# Nanobody design review: a DUF6973 domain-containing protein

A tyrosine in the target's C-terminal loop is the landmark of this site, with several side chains of the starting nanobody's CDR3 gathered against it. The target is a DUF6973 domain-containing protein from Bacteroidota. Every structure and binding effect described here is predicted by computation, and none has been measured.

Target sequence: MNQSVEKSVLWAKKITDLHEQLAPNSCLEMQMDLHNNKIGRVIFVEHKLYQENQEIIISVLKEKIKTAGLISKPSEIENFNNEFVYLEEL

Starting nanobody: EVQLVESGGGVVQPGGSLRLSCAASGFSISGFELYWYRQAAGIERELIARITIEGTASYVDSVKGRFTISRDNSENTMYLQMNSLRAEDTGLYYCAAARLREFTGRVKVYWGQGTLVTVSS

Modelled complex:
Amino acid sequence: MNQSVEKSVLWAKKITDLHEQLAPNSCLEMQMDLHNNKIGRVIFVEHKLYQENQEIIISVLKEKIKTAGLISKPSEIENFNNEFVYLEEL
Amino acid sequence: EVQLVESGGGVVQPGGSLRLSCAASGFSISGFELYWYRQAAGIERELIARITIEGTASYVDSVKGRFTISRDNSENTMYLQMNSLRAEDTGLYYCAAARLREFTGRVKVYWGQGTLVTVSS
């Protein structure tokens, strides 16, 4: 993953765009990210992944991702309280 | 051509039952998570039921105990059995199929055109 100058430029653009584009889609992406981070932390504790090497951690996460659910609005997140979620492609 | 086609909608009295079908063509549903949505007039589309690749079903509270989602991979078709129908169940019912290939936060979704369910006395 090579990202030096290009990543810096993309990050600056994202900050500016966020201030100007508070739309339902950007809210939904933020809610997905918050939710998936929470689910990731729960899985990490429940499966005691702090005791495992990276290969095992990745394998566990890949299995959990298989049960991830599609959401189209923030209110749907409560239907997936123990699962990762994802959005439809733009 | 990839298609999902819903059928089985119609007019029914409160307390009645309907069975919706969602037939897929151009792809196999066996690798897909499947969903039912509904949309009442003037309201945004809402998720009502989901069935995983392995056949695990889940429901929103408003339909639990009344609706049953199922899949038959050999017939390439998903179903929604709707019992104890109420006036608020009236709407256009859509099926959707999503396949998780790699987790990027986004997935391609195939949608049906919808089938109308009207519950009226």

Residues are numbered sequentially along each chain, not by an antibody scheme. The tyrosine is target Y86, contacted by binder L100, F103 and V107. Beside it, CDR3 pairs backbone to backbone with target L87 and E89, while binder R106 forms a salt bridge with target E29. Binder Y35 and R50 hydrogen-bond to the target backbone in the stretch from T67 to L70, and the framework meets target K73, E76, F80 and E88.

Each mutant is compared with the reference, the best design up to that point.

## A98T + G105T

The CDR3 mutant A98T + G105T ranks better than the starting design and becomes the reference. Binder A98 only grazes target Y86, whereas T98 rests against both Y86 and L70. Binder T105 keeps the backbone hydrogen bond to target L87 and adds contact with M32. Nearby, binder F103 trades target F84 for L61 and K62, and binder K108 reaches target E89. The threonines probably fill spare room, although neither can be credited separately.

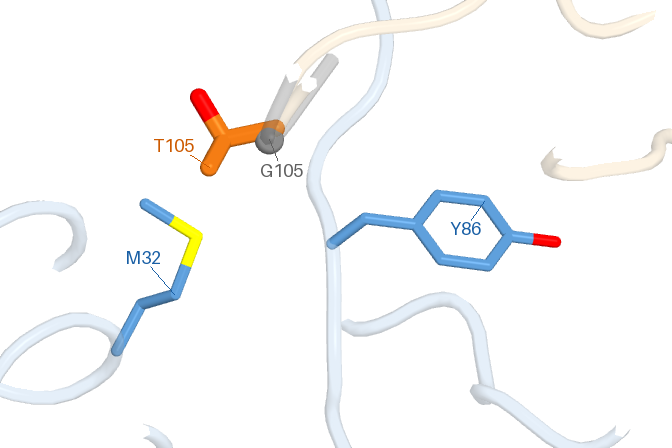
G105T beside target M32 and Y86, with the old side chain gray, the new one orange and target residues blue. Throughout, dashed lines are the polar contacts of just the one model drawn; the text follows the consensus of the predictions, so the two can differ.

## R106Y

With R106Y in CDR3, predicted affinity decreases. The arginine lies along target L87, E89 and L90, forms a salt bridge with E29 and hydrogen-bonds to the E88 backbone. Tyrosine still follows this loop and hydrogen-bonds to target E29, but loses the charge pairing, the backbone bond and the L90 contact. A neutral hydroxyl seems a poor substitute on so acidic a patch.

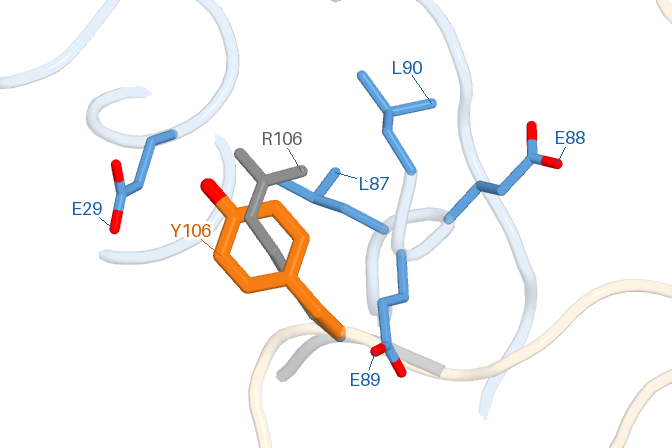
R106Y with target E29 and L87 through L90.

## Y35F + L100D

Y35F + L100D ranks far lower, and the complex cannot be modelled reliably. In CDR1, Y35F removes the hydroxyl that bonds to the backbone of target L70. In CDR3, L100D puts a carboxylate where leucine lies against target Y86. Either the lost bond or the cost of burying a charge could be responsible.

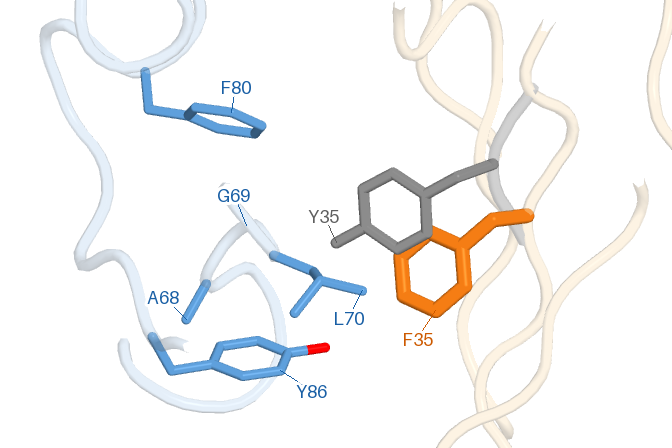
Y35F with target A68, G69, L70, F80 and Y86.

## R50E

The CDR2 charge reversal R50E is computed to be strongly unfavorable and yields no dependable binding geometry. Binder R50 hydrogen-bonds to the backbone of target T67 and A68, leans on F80 and pairs with E83. Glutamate cannot donate those bonds and would probably repel target E83.

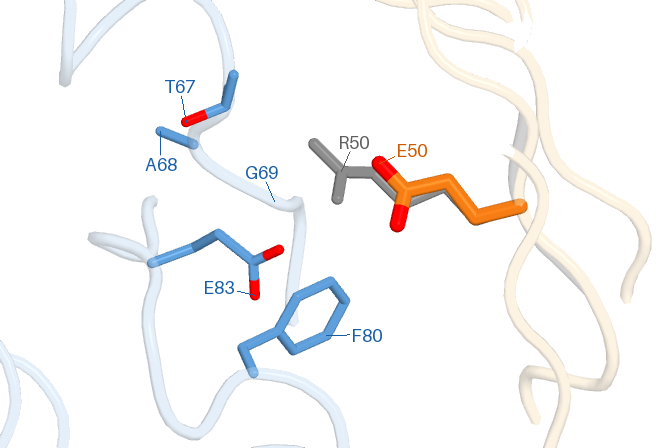
R50E laid onto the earlier design's pose, near target T67, A68, F80 and E83.

## K108R

K108R leaves the ranking essentially unchanged and is not carried forward. Both side chains at this CDR3 position touch target E89, and arginine adds a salt bridge to it. That bridge brings no evident benefit, perhaps because water competes for the charges.

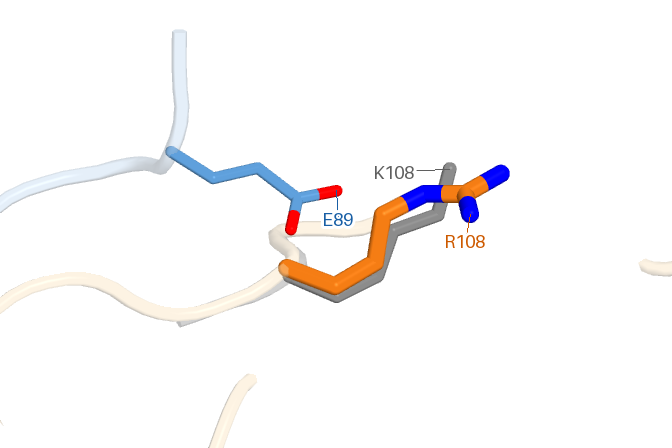
K108R beside target E89.

## E102L + R106L

The CDR3 pair E102L + R106L ranks far worse, leaving the binder's placement uncertain. Binder E102 only brushes target I65, so it has little contact to lose. Leucine at binder position 106 can supply neither the salt bridge to target E29 nor the side-chain bond to the E88 backbone. That makes R106L the likelier cause, though it is not isolated here.

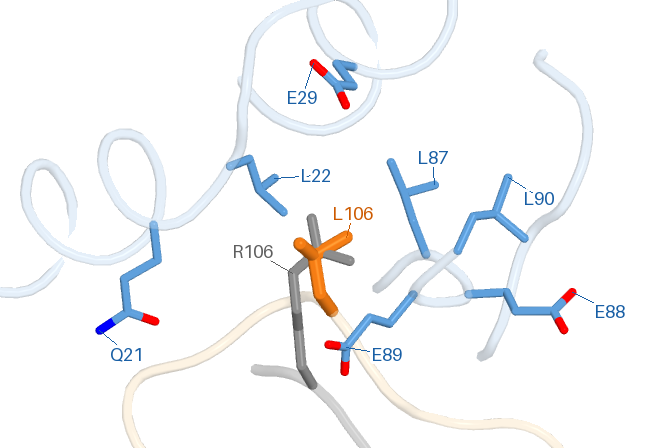
R106L with target Q21, L22, E29 and L87 through L90.

## E102F + K108H

For E102F + K108H, predicted affinity decreases. Binder F102 spreads over target I58, L61, K62 and I65, while its neighbor F103 loses target K62. Binder H108 stays against target E89 and adds a hydrogen bond. The contacts look richer overall and do not explain the decline.

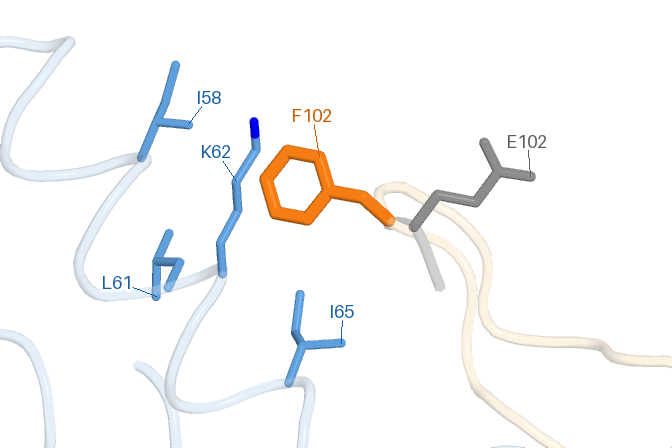
E102F with target I58, L61, K62 and I65.

## R106V

On its own, R106V ranks far lower, with no trustworthy model of the complex. Valine is short and uncharged, so it cannot reproduce arginine's bonds to target E29 and the E88 backbone. The milder loss with tyrosine suggests that reach and hydrogen bonding preserve part of what arginine provides.

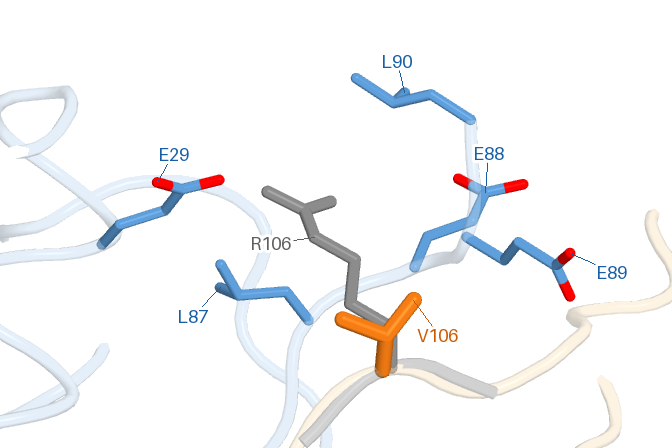
R106V with target E29 and L87 through L90.

## T98W

T98W is computed to be unfavorable. Tryptophan retains threonine's contacts with target L70 and Y86 and extends to A68 and G69, while binder R101 gains a salt bridge to target E89. However, binder R50 loses its bonds to the backbone of target T67 and A68, and binder F103 leaves target L61. The bulky ring appears to disturb more useful contacts than it makes.

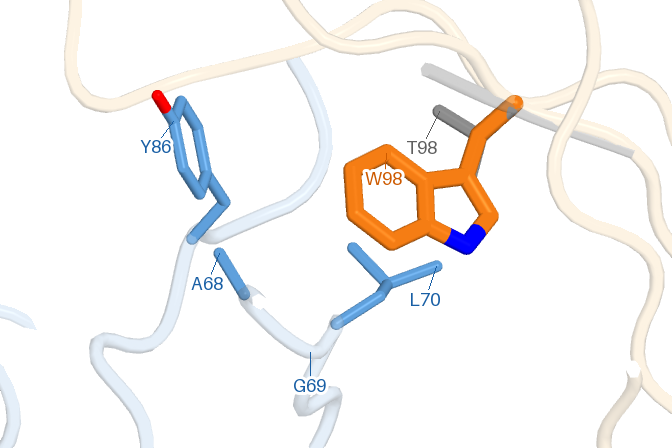
T98W with target A68, G69, L70 and Y86, the old binder laid onto the new pose.

## V107A

With V107A in CDR3, predicted affinity increases, and the mutation joins A98T + G105T in the reference. Like valine, alanine touches target Y86 and pairs with the backbone of L87 and E89. The differences lie elsewhere: binder E33 settles against target Y86, binder E102 forms a salt bridge with target K62, and binder K108 eases away from target E89. The smaller side chain may let the nanobody seat more comfortably.

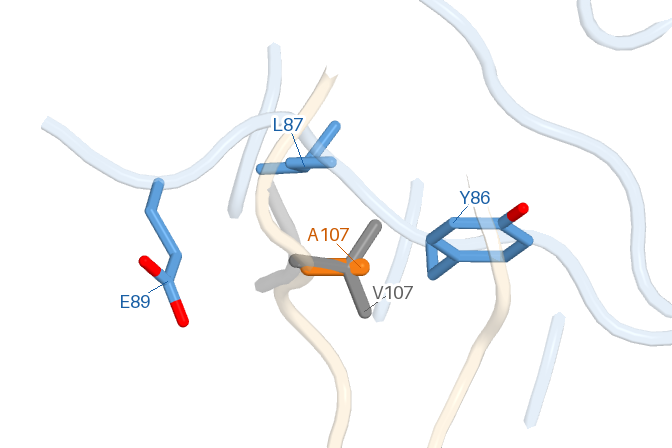
V107A with target Y86, L87 and E89.

## K108R revisited

Made on the updated reference, K108R again ranks about the same and is left out. Arginine lies against target E89, which lysine now only skims. This contact seems to contribute little in either background.

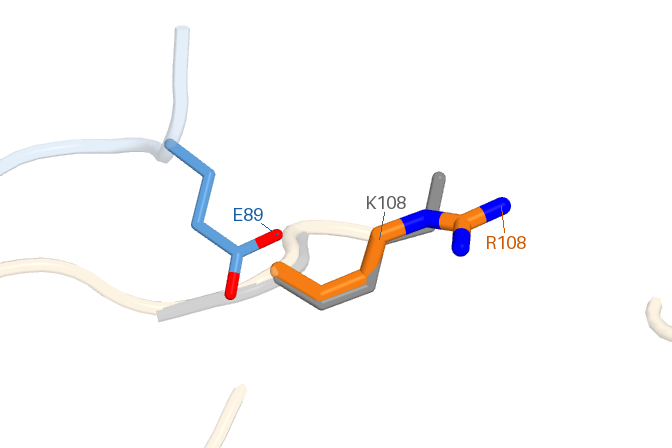
K108R next to target E89.

## R50K + R106I

R50K + R106I ranks far worse, and no convincing bound arrangement emerges. Lysine keeps a positive charge for target E83 but lacks the broad guanidinium group that bonds to the T67 and A68 backbone. Isoleucine offers target E29 no polar partner. Given the valine result, R106I could account for the drop, so the tolerance for lysine at binder position 50 remains unknown.

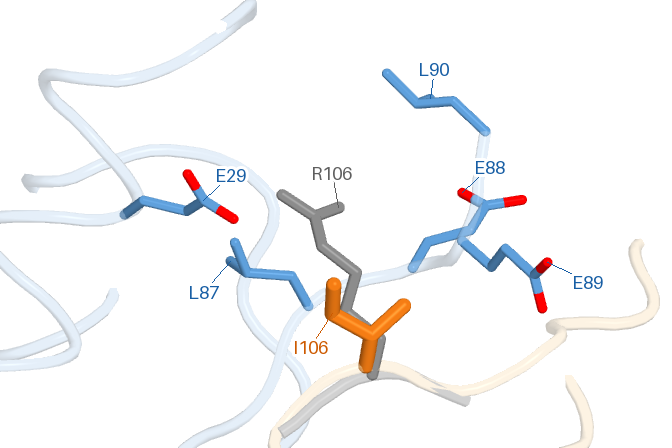
R106I with target E29 and L87 through L90.

## R50W + A107L

The combination R50W + A107L is computed to be highly unfavorable, again without a reliable structure. Tryptophan removes the charge that pairs with target E83. Leucine adds bulk beside target Y86, where trimming valine to alanine is favored. Either or both may contribute.

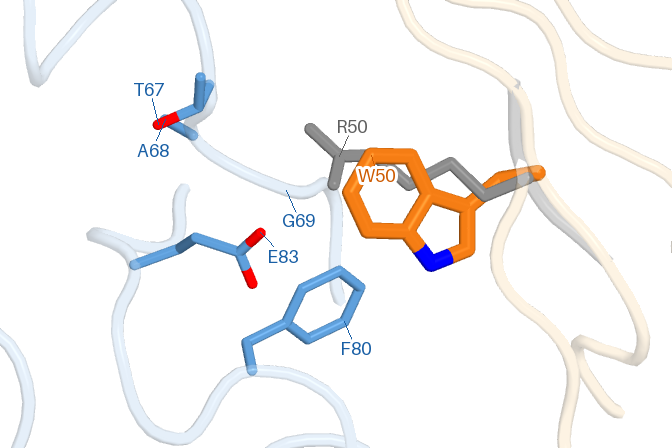
R50W laid onto the earlier design's pose, near target T67, A68, F80 and E83.

## E33L + E102I

With E33L + E102I, predicted affinity decreases sharply. In CDR1, L33 still touches target Y86 but loses glutamate's hydrogen bond to it. In CDR3, I102 exchanges the salt bridge with target K62 for nonpolar contact with I58 and L61.

The effects spread. Binder Y35 gains hydrogen bonds to target A68 and Y86, and binder T52 meets target T67. Meanwhile, binder R45 loses its bond to target K73, and binder L47 and T98 lose their packing against target E76 and L70, respectively. This suggests a shift to a poorer fit, which cannot be assigned to one mutation.

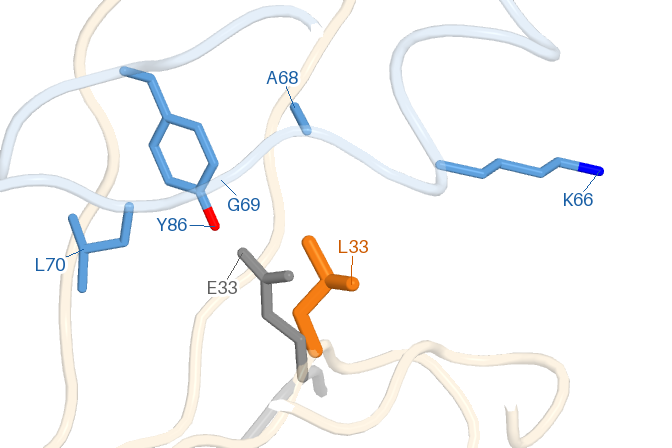
E33L with target K66, A68, G69, L70 and Y86.

## Y35R

Y35R ranks far below the reference and leaves the binding mode unresolved. The binder's tyrosine both rests on target L70 and bonds to its backbone. A flexible, charged arginine is presumably ill suited to that combined role.

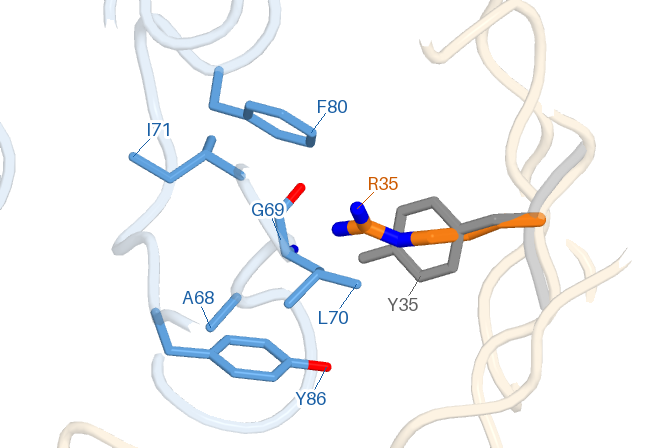
Y35R laid onto the earlier design's pose, near target A68 through I71, F80 and Y86.

## R50V

R50V also ranks far lower. Valine makes no persistent contact with the target, giving up arginine's interactions with T67, A68, F80 and E83. Binder E33 loses its hold on target Y86 as well. Since no opposing charge is introduced, losing arginine's contacts seems costly in itself.

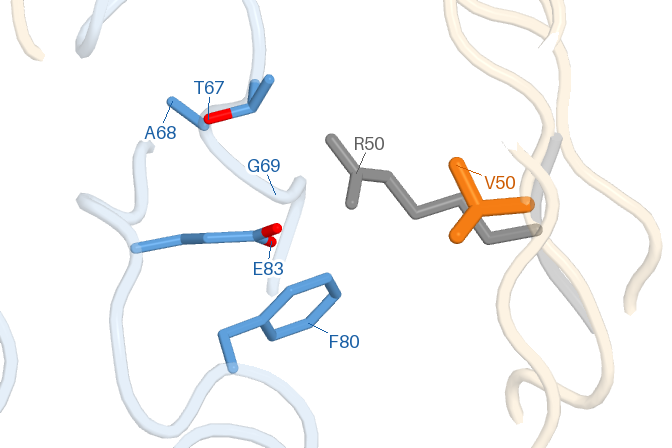
R50V with target T67, A68, G69, F80 and E83.

## E33Y + K108R

E33Y + K108R ranks worse. Binder Y33 gives up target Y86, instead touching T67 and bonding to the K66 backbone. Binder R108 meets target E89, and binder L47 gains a backbone hydrogen bond with target E76. Because K108R alone is neutral on this reference, E33Y is the probable cause, perhaps through its bulk.

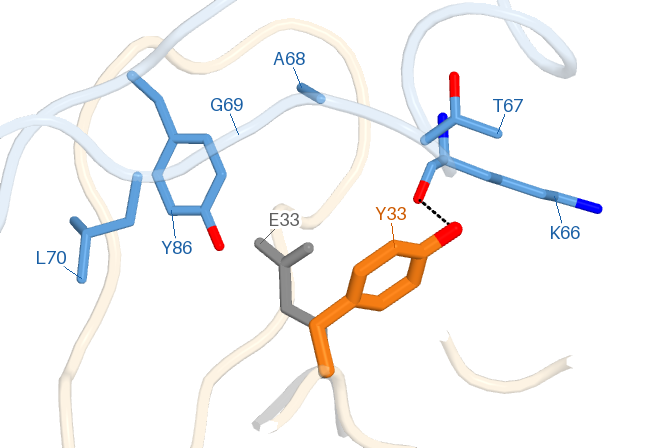
E33Y with target K66 through L70 and Y86.

## E33Q

E33Q ranks higher and is kept. Glutamine leaves target Y86 to lie against T67 and hydrogen-bond to the A68 backbone, while binder T98 gains a hydrogen bond to target Y86. The improvement comes despite binder L100 losing target I65 and binder E102 losing its salt bridge to target K62. Glutamine is about the size of glutamate but can donate to a backbone carbonyl, which plausibly suits this loop.

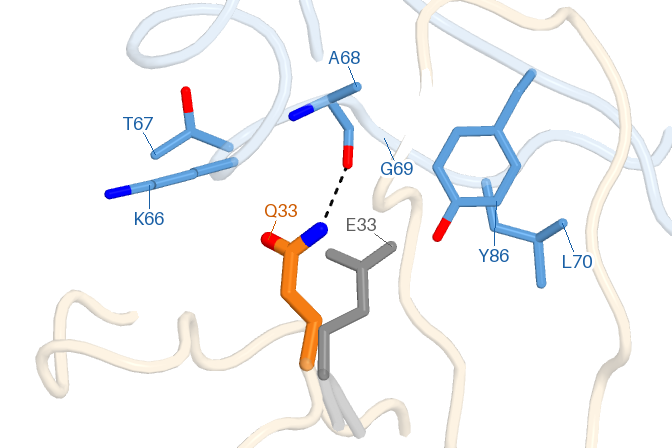
E33Q with target K66 through L70 and Y86.

## E33Q + A98T + G105T + V107A

The best design overall carries E33Q + A98T + G105T + V107A. It ranks far better than the starting nanobody, and its interface is predicted with confidence.

Final nanobody: EVQLVESGGGVVQPGGSLRLSCAASGFSISGFQLYWYRQAAGIERELIARITIEGTASYVDSVKGRFTISRDNSENTMYLQMNSLRAEDTGLYYCAATRLREFTTRAKVYWGQGTLVTVSS

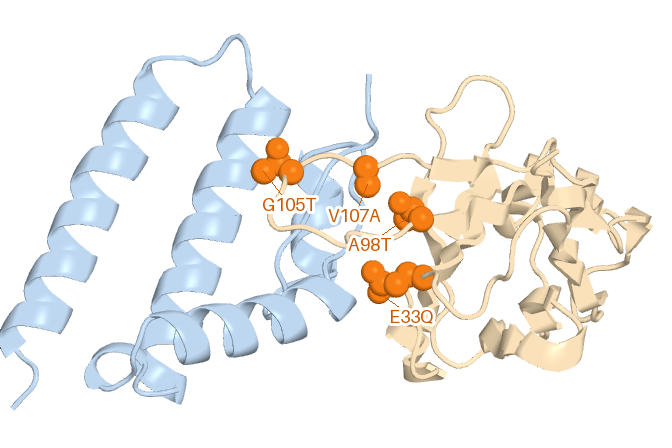
The whole final complex, with the target pale blue, the binder pale orange and side chains that differ from the start as orange spheres.

## What this target wants from a binder

The predictions favor arginine at binder positions 50 and 106, where each pairs with a target glutamate (E83 and E29, respectively) and also bonds to the target backbone. They favor keeping binder Y35 against target L70. The best design also retains the CDR3 backbone pairing with target L87 and E89, the nonpolar binder residues L100 and F103, and framework contacts, though none of these is tested separately.

Around that core, modest side chains fare best: glutamine at binder position 33 for the target A68 backbone, alanine at binder position 107 beside target Y86, and the threonine pair at binder positions 98 and 105.

The predictions argue against replacing either arginine or Y35, and against tryptophan at binder position 98. Hydrophobic or aromatic residues at binder positions 33 and 102 appear only in lower-ranking double mutants, so they warrant caution, while arginine at 108 makes no appreciable difference. Extra contact alone does not raise predicted affinity here, and the favored mutations are small ones that leave the polar anchors in place.